Redesigning a nanobody against an Aquificae glutaredoxin family protein

Our target is a glutaredoxin family protein from Aquificae. The site combines a cysteine-bearing loop and helix, a second helix with an exposed phenylalanine, and neighbouring loops.

Here is the target sequence: MKEVKVISAVNCANCEALFQLVKDAVKNFGLNAKVEKVVDFKEVAKCGVLTTPILVVDGKVKHAGKPLPTLDQLKELIEE

And here is the starting nanobody, our binder: AVQLQASGGGFVQPGGSLRLSCAASGFTDSILIMGWFRQAPGKEREFVSAISIRSGITYYADSVKGRFTISRDNSKNTVYLQMNSLRAEDTATYYCAALVRVYDSYGLSSQQFYWGQGTQVTVSS

Modelled complex:
């Protein structure tokens, strides 16, 4: 089972959008993953990225910022 | 855009103190959090400390808790890092950073880091 986190420092519209897209991708493709939304600046600081929202899969940063991944891209990022 | 000017680095002996300053200019109303990261040669940049501009909530890396204090002067868009009980492992280039609310072409918000130029801190016996 993959652990998927959507991380931001404060809530933001693109952060909500990525979280919903990830949930949609997991449901749509039947992915074996659990999804968590994390709103915590300290978690952002640990990721070493320049922008939010951040997608982390099994502790590895897979995406940050805009443009947000498509559903198909999310399937690949999560399964990688 | 946001510009950041860091200052206050230098040479000190172990156990000494330094105070870093970072002044922000430009579109400062969108700044959410300001703080400090550091990078030693051959190492990844690591978080040191930050402060929320509106709420004043402070954040510290475990390695600096109790030794470093971050503070703000919002009237000057400036944050300060008081570094006490300095150790050799604190030697690094210190970068001021601001986390800024930004908007995409659809008007939807996200956050982006802006970085200042580094200031060198060297702790040597």
């Amino acid at each position: 089972m993959k652990e998927v986190k959507v991380i931001s420092a404060v809530n933001c519209a693109n952060c909500e959008a990525l979280f919903q897209l990830v949930k949609d991708a997991v449901k749509n493709f039947g992915l074996n993953a659990k999804v968590e939304k994390v709103v915590d600046f300290k978690e952002v600081a640990k990721c070493g990225v320049l922008t939010t929202p951040i997608l982390v899969v099994d502790g590895k940063v897979k995406h940050a910022g805009k443009p947000l991944p498509t559903l198909d891209q999310l399937k690949e990022l999560i399964e990688e | 855009a946001v510009q950041l000017q860091a200052s206050g680095g230098g040479f000190v002996q172990p156990g000494g103190s330094l105070r870093l300053s970072c002044a922000a200019s430009g579109f400062t109303d969108s700044i959410l959090i300001m703080g400090w990261f550091r990078q030693a040669p051959g190492k990844e940049r690591e978080f040191v400390s930050a402060i929320s501009i509106r709420s004043g909530i402070t954040y510290y890396a475990d390695s600096v808790k109790g030794r470093f204090t971050i503070s703000r002067d919002n009237s000057k868009n400036t944050v300060y890092l008081q570094m006490n009980s300095l150790r050799a492992e604190d030697t690094a280039t210190y970068y001021c950073a601001a986390l800024v609310r930004v908007y995409d072409s659809y008007g939807l918000s996200s956050q982006q880091f802006y970085w200042g130029q580094g200031t060198q801190v060297t702790v040597s016996s």

Nothing here is measured; every structure and outcome is predicted. Residues are numbered sequentially along each chain, without an antibody numbering scheme.

At the start, binder Ile33, Phe47, Ala50, Tyr59, Leu99 and Phe113 gather around target Phe41. The binder's long CDR3 loop hydrogen-bonds to the target stretches Ala9 to Asn14 and Leu50 to Thr52. Each candidate is built on the current lead, initially this design, and compared with it.

The Leu108Arg/Ser109Asp/Gln111Phe candidate shows reduced predicted binding. Binder Gln111 normally hydrogen-bonds to the backbone of target Ala9 and Val10, which a phenylalanine ring cannot do. That may matter, but three changes come together, and there is no reliable complex to inspect.

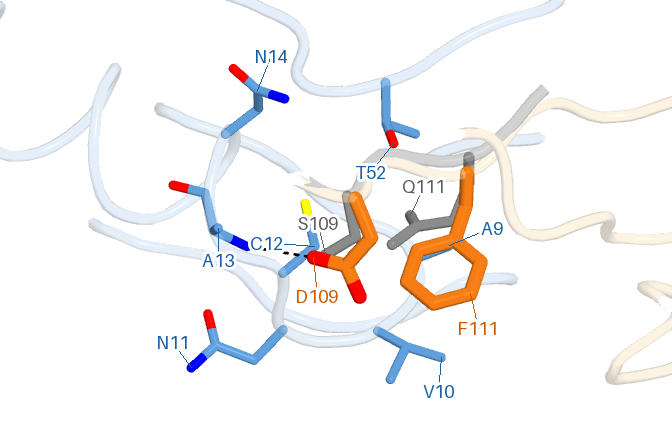
Gln111Phe and Ser109Asp near target Val10, Asn14 and Thr52, with old side chains gray, new ones orange and target residues blue. In every panel, a dashed line is a polar contact in that particular model; the text counts only contacts that most of the models share.

The effect of Tyr59Met/Ser109Leu/Gln111Val is a large drop in modelled binding. No trustworthy placement emerges. Two hydrogen-bonding CDR3 side chains become hydrocarbon, plausibly leaving target backbone groups without partners, while the binder also loses a ring against target Phe41.

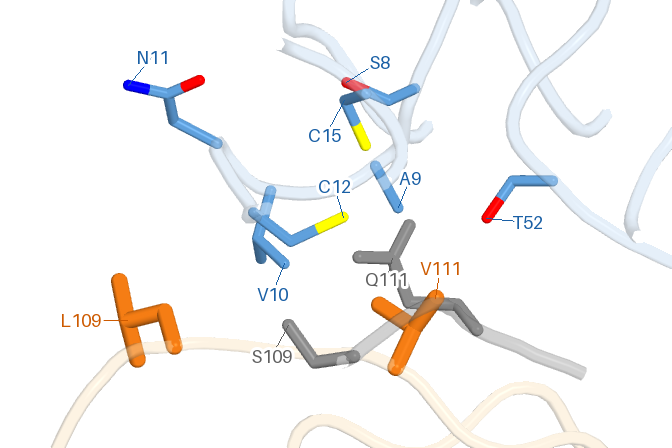
Gln111Val and Ser109Leu beside target Val10, Cys12 and Thr52.

It would seem that Tyr59Leu alone leaves predicted affinity lower. The CDR2 tyrosine rests against target Phe41, but the leucine version cannot be placed with confidence, so contacts do not explain the result.

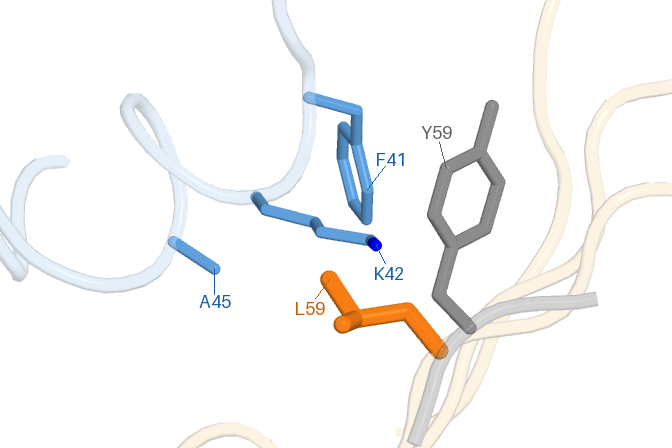
Tyr59Leu with target Phe41, Lys42 and Ala45.

With Leu32Phe/Ile33Tyr/Ser109Asp, computed binding appears greatly enhanced. In CDR1, Phe32 lies against target Val10, which leucine only grazes, and Tyr33 reaches target Ala9 as well as Phe41. Binder Asp109 keeps serine's hydrogen bonds to target Ala13 and Asn14 and adds contact with Cys12, though binder Phe37 leaves target Ala45. Larger rings may fill space better, and a carboxylate generally suits the exposed amides at a helix's start. We cannot divide the credit, and all three changes enter the current lead.

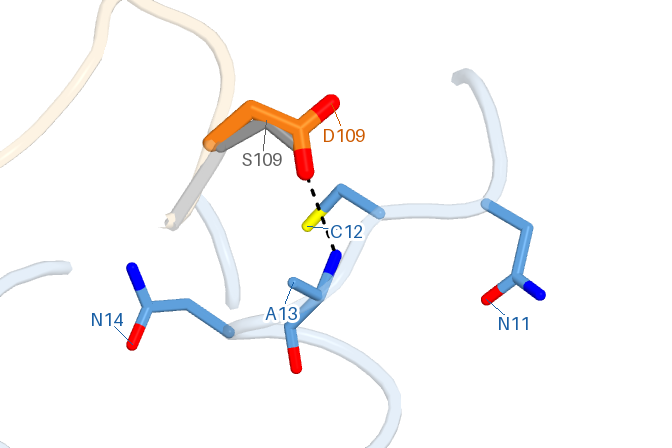
Ser109Asp beside target Asn11, Cys12, Ala13 and Asn14.

The predicted consequence of Asp104Ser is much weaker binding. In CDR3, the aspartate forms a salt bridge with target Lys66 and a hydrogen bond with target Asn14. Serine is shorter and uncharged, and the binder's position becomes uncertain, suggesting that the charge pair is an anchor.

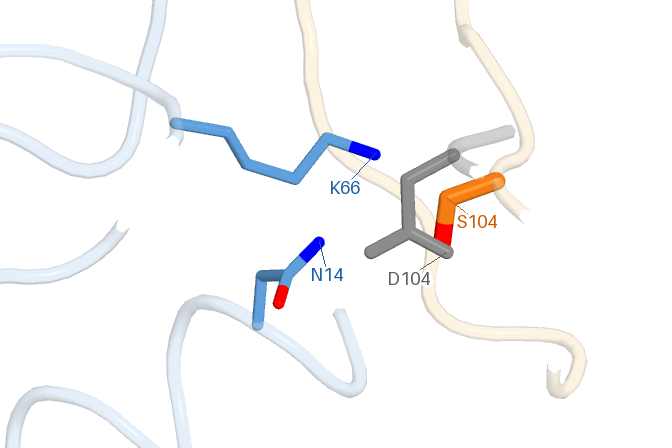
Asp104Ser with target Asn14 and Lys66.

The Tyr33Ile/Ser105Ala/Ser110Gly candidate shows sharply reduced predicted binding. Binder Ile33 keeps target Phe41 but loses Ala9, and backbone hydrogen bonds from the binder to target Lys42 and Thr51 disappear. Neither serine has a firm target contact, so the missing ring is a suspect, although glycine could also loosen CDR3.

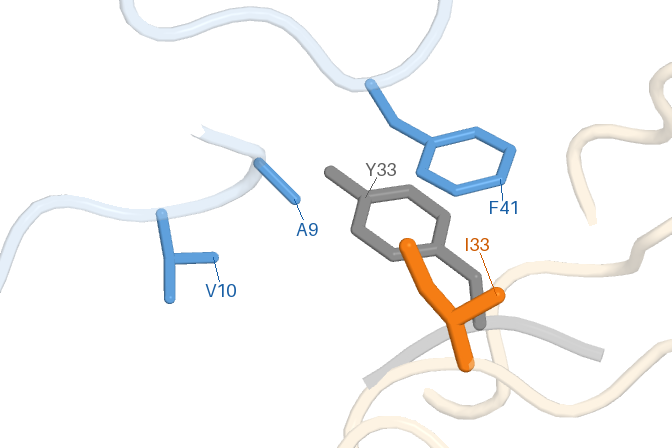
Tyr33Ile near target Ala9, Val10 and Phe41.

The effect of Tyr33Ile/Gln111Glu is a steep fall in modelled binding. Binder position 33 again loses target Ala9, while Glu111 retains glutamine's hydrogen bonds. Similar contacts can hide a cost, since glutamate may be burying a charge that has no partner.

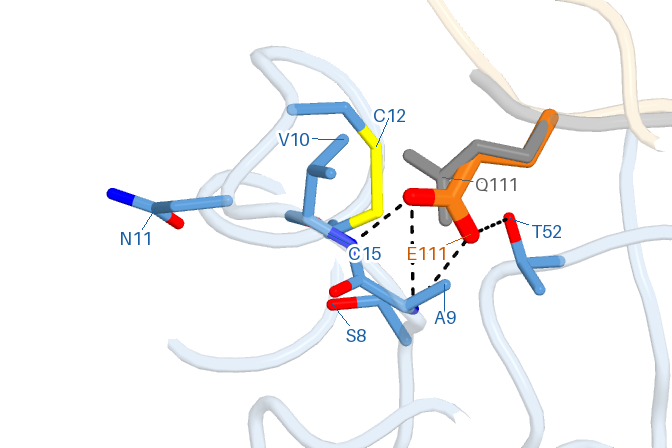
Gln111Glu among target Ser8, Ala9, Val10 and Thr52.

Phe113Ser would seem to leave predicted affinity far lower. This CDR3 ring spans target Phe41, Val44 and Leu50. Serine keeps only Leu50 of those, and binder Leu99 also comes away from target Phe41. A new hydrogen bond to target Thr51 apparently cannot replace the hydrophobic packing.

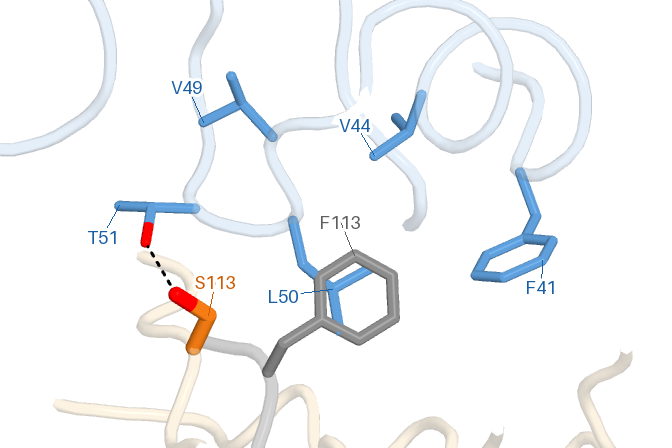
Phe113Ser with target Phe41, Val44, Leu50 and Thr51.

In the presence of Tyr33Trp/Asp109Ser, computed binding appears greatly diminished, with no dependable binding geometry. Tryptophan may be too bulky beside target Ala9 and Phe41, or the binder may miss its aspartate beside target Cys12.

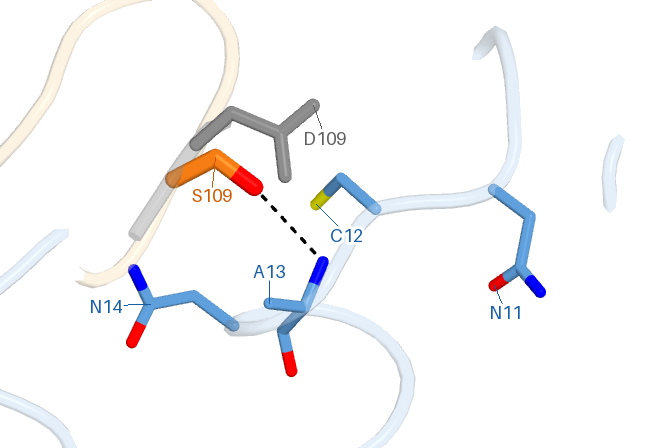
Asp109Ser near target Cys12, Ala13 and Asn14.

The predicted consequence of Ser110Tyr is stronger binding. The CDR3 serine only brushes the target, whereas tyrosine settles against target Lys66. An aromatic ring can cover the hydrocarbon part of a lysine, which may explain the gain. Tyr110 joins the current lead.

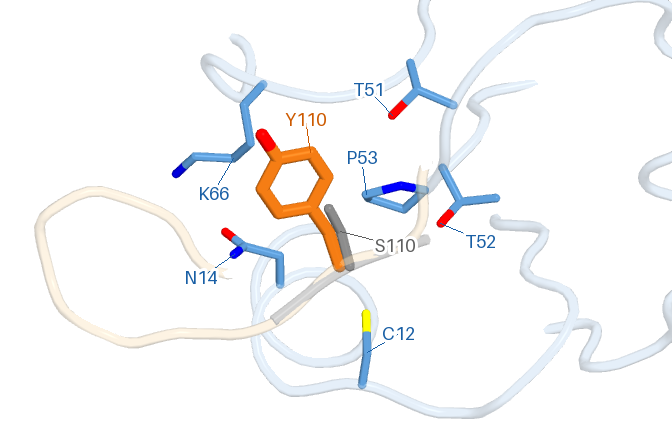
Ser110Tyr among target Asn14, Thr52, Pro53 and Lys66.

The Asp104Thr candidate shows greatly reduced predicted binding, and its placement is unresolved. Like serine, threonine offers a hydroxyl but cannot form the salt bridge to target Lys66, which again points to charge.

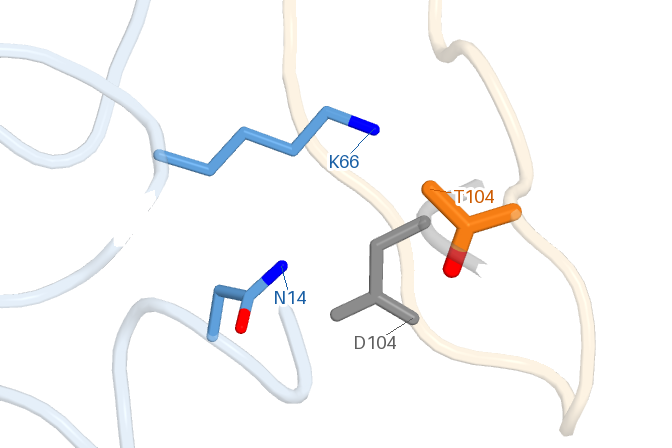
Asp104Thr beside target Asn14 and Lys66.

The effect of Tyr59Met/Asp104Gln/Gln112Thr is a large loss of modelled binding, without a reliable complex. Removing the charge facing target Lys66 could suffice. However, the binder also gives up a tyrosine on target Phe41 and Lys42 and a glutamine skimming Leu50 and Thr51.

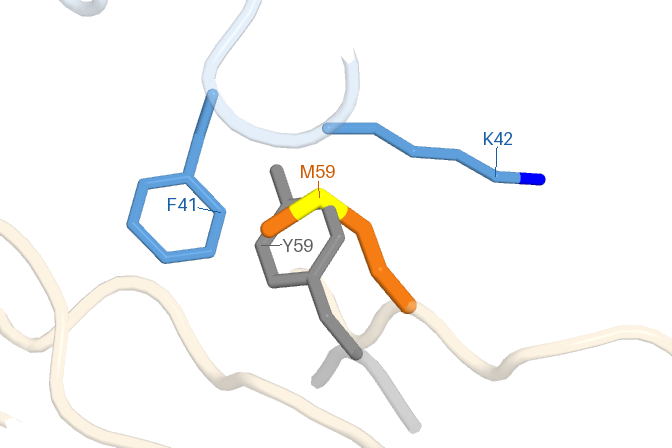
Tyr59Met with target Phe41 and Lys42.

It would seem that Ile57Thr/Tyr59Leu leaves predicted affinity higher. Binder position 57 has no steady target contact either way, and Leu59 keeps tyrosine's contacts with target Phe41 and Lys42. In the binder framework, Phe37 regains target Ala45 and Phe47 reaches target Lys42. Tyr59Leu alone is unfavorable in the starting design, so either Thr57 or the intervening changes presumably make the difference. Both changes enter the current lead.

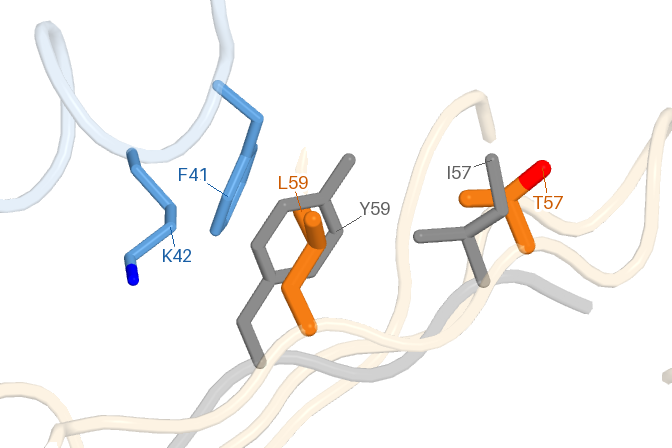
Tyr59Leu and Ile57Thr with target Phe41 and Lys42.

With Tyr33Ile/Tyr110Ser, computed binding appears much diminished. Binder Ile33 still touches target Phe41, but Ser110 gives up the packing against target Thr52 and Lys66, and binder Leu59 loses Phe41. This fits the earlier benefit of Tyr110, though both reversals may contribute.

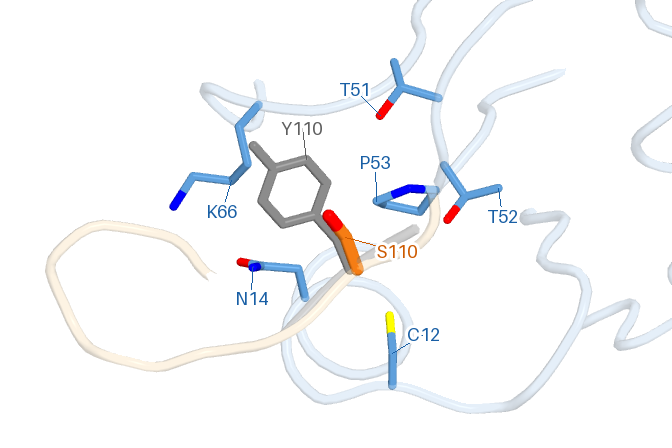
Tyr110Ser near target Asn14, Thr52 and Lys66.

The predicted consequence of Leu99Ile is much weaker binding. This CDR3 residue keeps target Phe41 and even adds Ala9. Elsewhere, binder Leu59 loses target Lys42, and binder Gln112 loses a hydrogen bond to the backbone of target Leu50. Branching nearer the backbone may shift the loop, but the contacts hardly explain so large an effect.

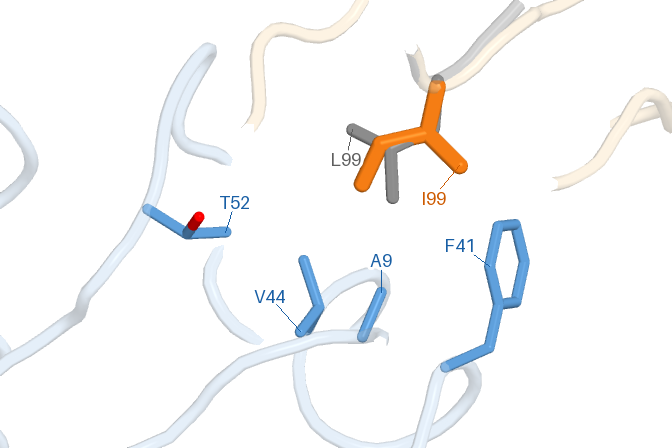
Leu99Ile among target Ala9, Phe41, Val44 and Thr52.

The Gln111Leu/Phe113Met candidate shows sharply reduced predicted binding. Binder Leu111 keeps its backbone pairing with target Thr52 but loses glutamine's side-chain hydrogen bonds. Binder Met113 holds target Leu50 but misses Phe41 and Val44. Both polar and hydrophobic losses probably count.

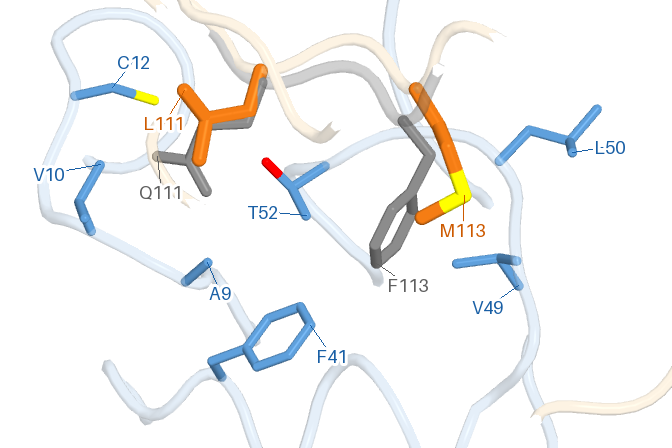
Gln111Leu and Phe113Met with target Val10, Phe41, Leu50 and Thr52.

The effect of Ala50Phe/Leu108Asn/Phe113Val is a large decline in modelled binding. Binder positions 50 and 108 keep their contacts, but Val113 falls short of target Val44, and binder Phe47 loses target Phe41. A ring added at position 50 apparently does not make up for one removed at 113.

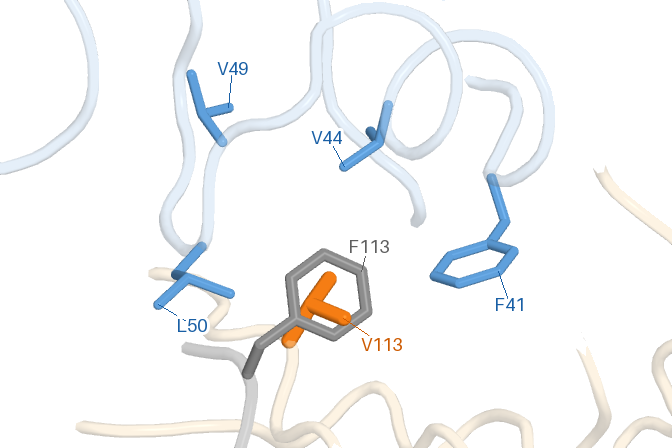
Phe113Val beside target Phe41, Val44, Val49 and Leu50.

Tyr33Ile/Leu108Lys/Gln112Glu would seem to leave predicted affinity far lower. Binder Ile33 and Lys108 preserve their predecessors' contacts, but Glu112 loses the hydrogen bonds to target Leu50 and Thr51, perhaps because a carboxylate cannot donate them. Framework packing also recedes, so no single change takes the blame.

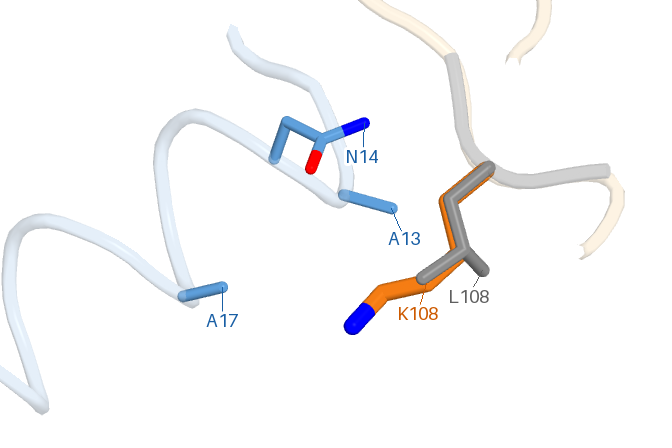
Leu108Lys near target Ala13, Asn14 and Ala17.

In the presence of Leu108Gly/Gln111Glu, computed binding appears greatly diminished, and the arrangement of the complex is uncertain. Glycine removes the side chain resting on target Ala13 and may make CDR3 floppier, while glutamate would bring a charge against the target backbone at Ala9 and Val10.

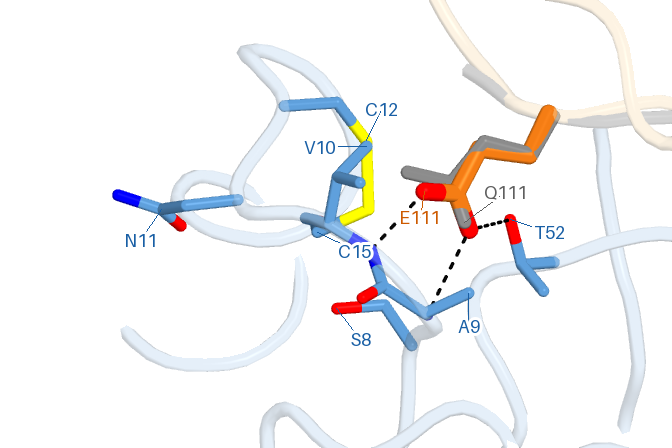
Gln111Glu with target Ala9, Val10, Cys12 and Thr52.

The best design overall carries Leu32Phe/Ile33Tyr/Ile57Thr/Tyr59Leu/Ser109Asp/Ser110Tyr. It is predicted to bind far better than the start, with a confidently modelled interface.

Its sequence is: AVQLQASGGGFVQPGGSLRLSCAASGFTDSIFYMGWFRQAPGKEREFVSAISIRSGTTLYADSVKGRFTISRDNSKNTVYLQMNSLRAEDTATYYCAALVRVYDSYGLDYQQFYWGQGTQVTVSS

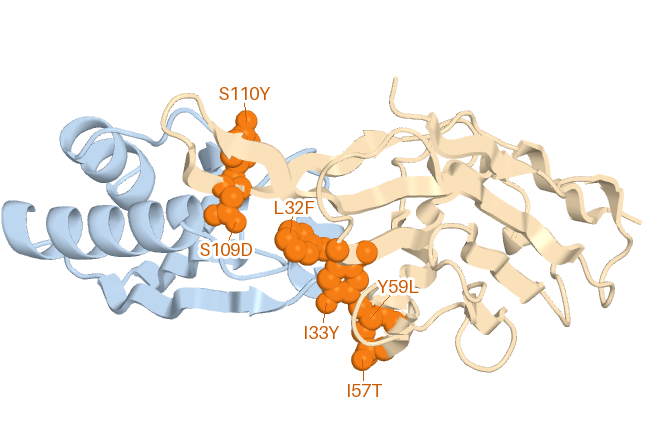
The whole final complex, with the target pale blue, the binder pale orange and side chains that differ from the start as orange spheres.

So what does this target want? Around its Phe41, Val44 and Leu50, the predictions favor closely fitted hydrophobic side chains, particularly binder Phe113 and Leu99. They favor a negative charge at binder 104 and a tyrosine at 110, both meeting target Lys66. Single changes support each of those choices.

From combined changes, the predictions favor binder Phe32 and Tyr33 over target Val10 and Phe41, along with binder Asp109 at the start of the target helix. They also favor neutral glutamines at binder 111 and 112 for hydrogen bonds to the target backbone and, in this setting, binder Thr57 with Leu59.

On these predictions, we should avoid neutralizing binder position 104, shrinking the ring at 113 or moving the branch at 99. Less certainly, we should avoid replacing the binder's Tyr33 or trading its Gln111 for a charged or purely hydrophobic side chain.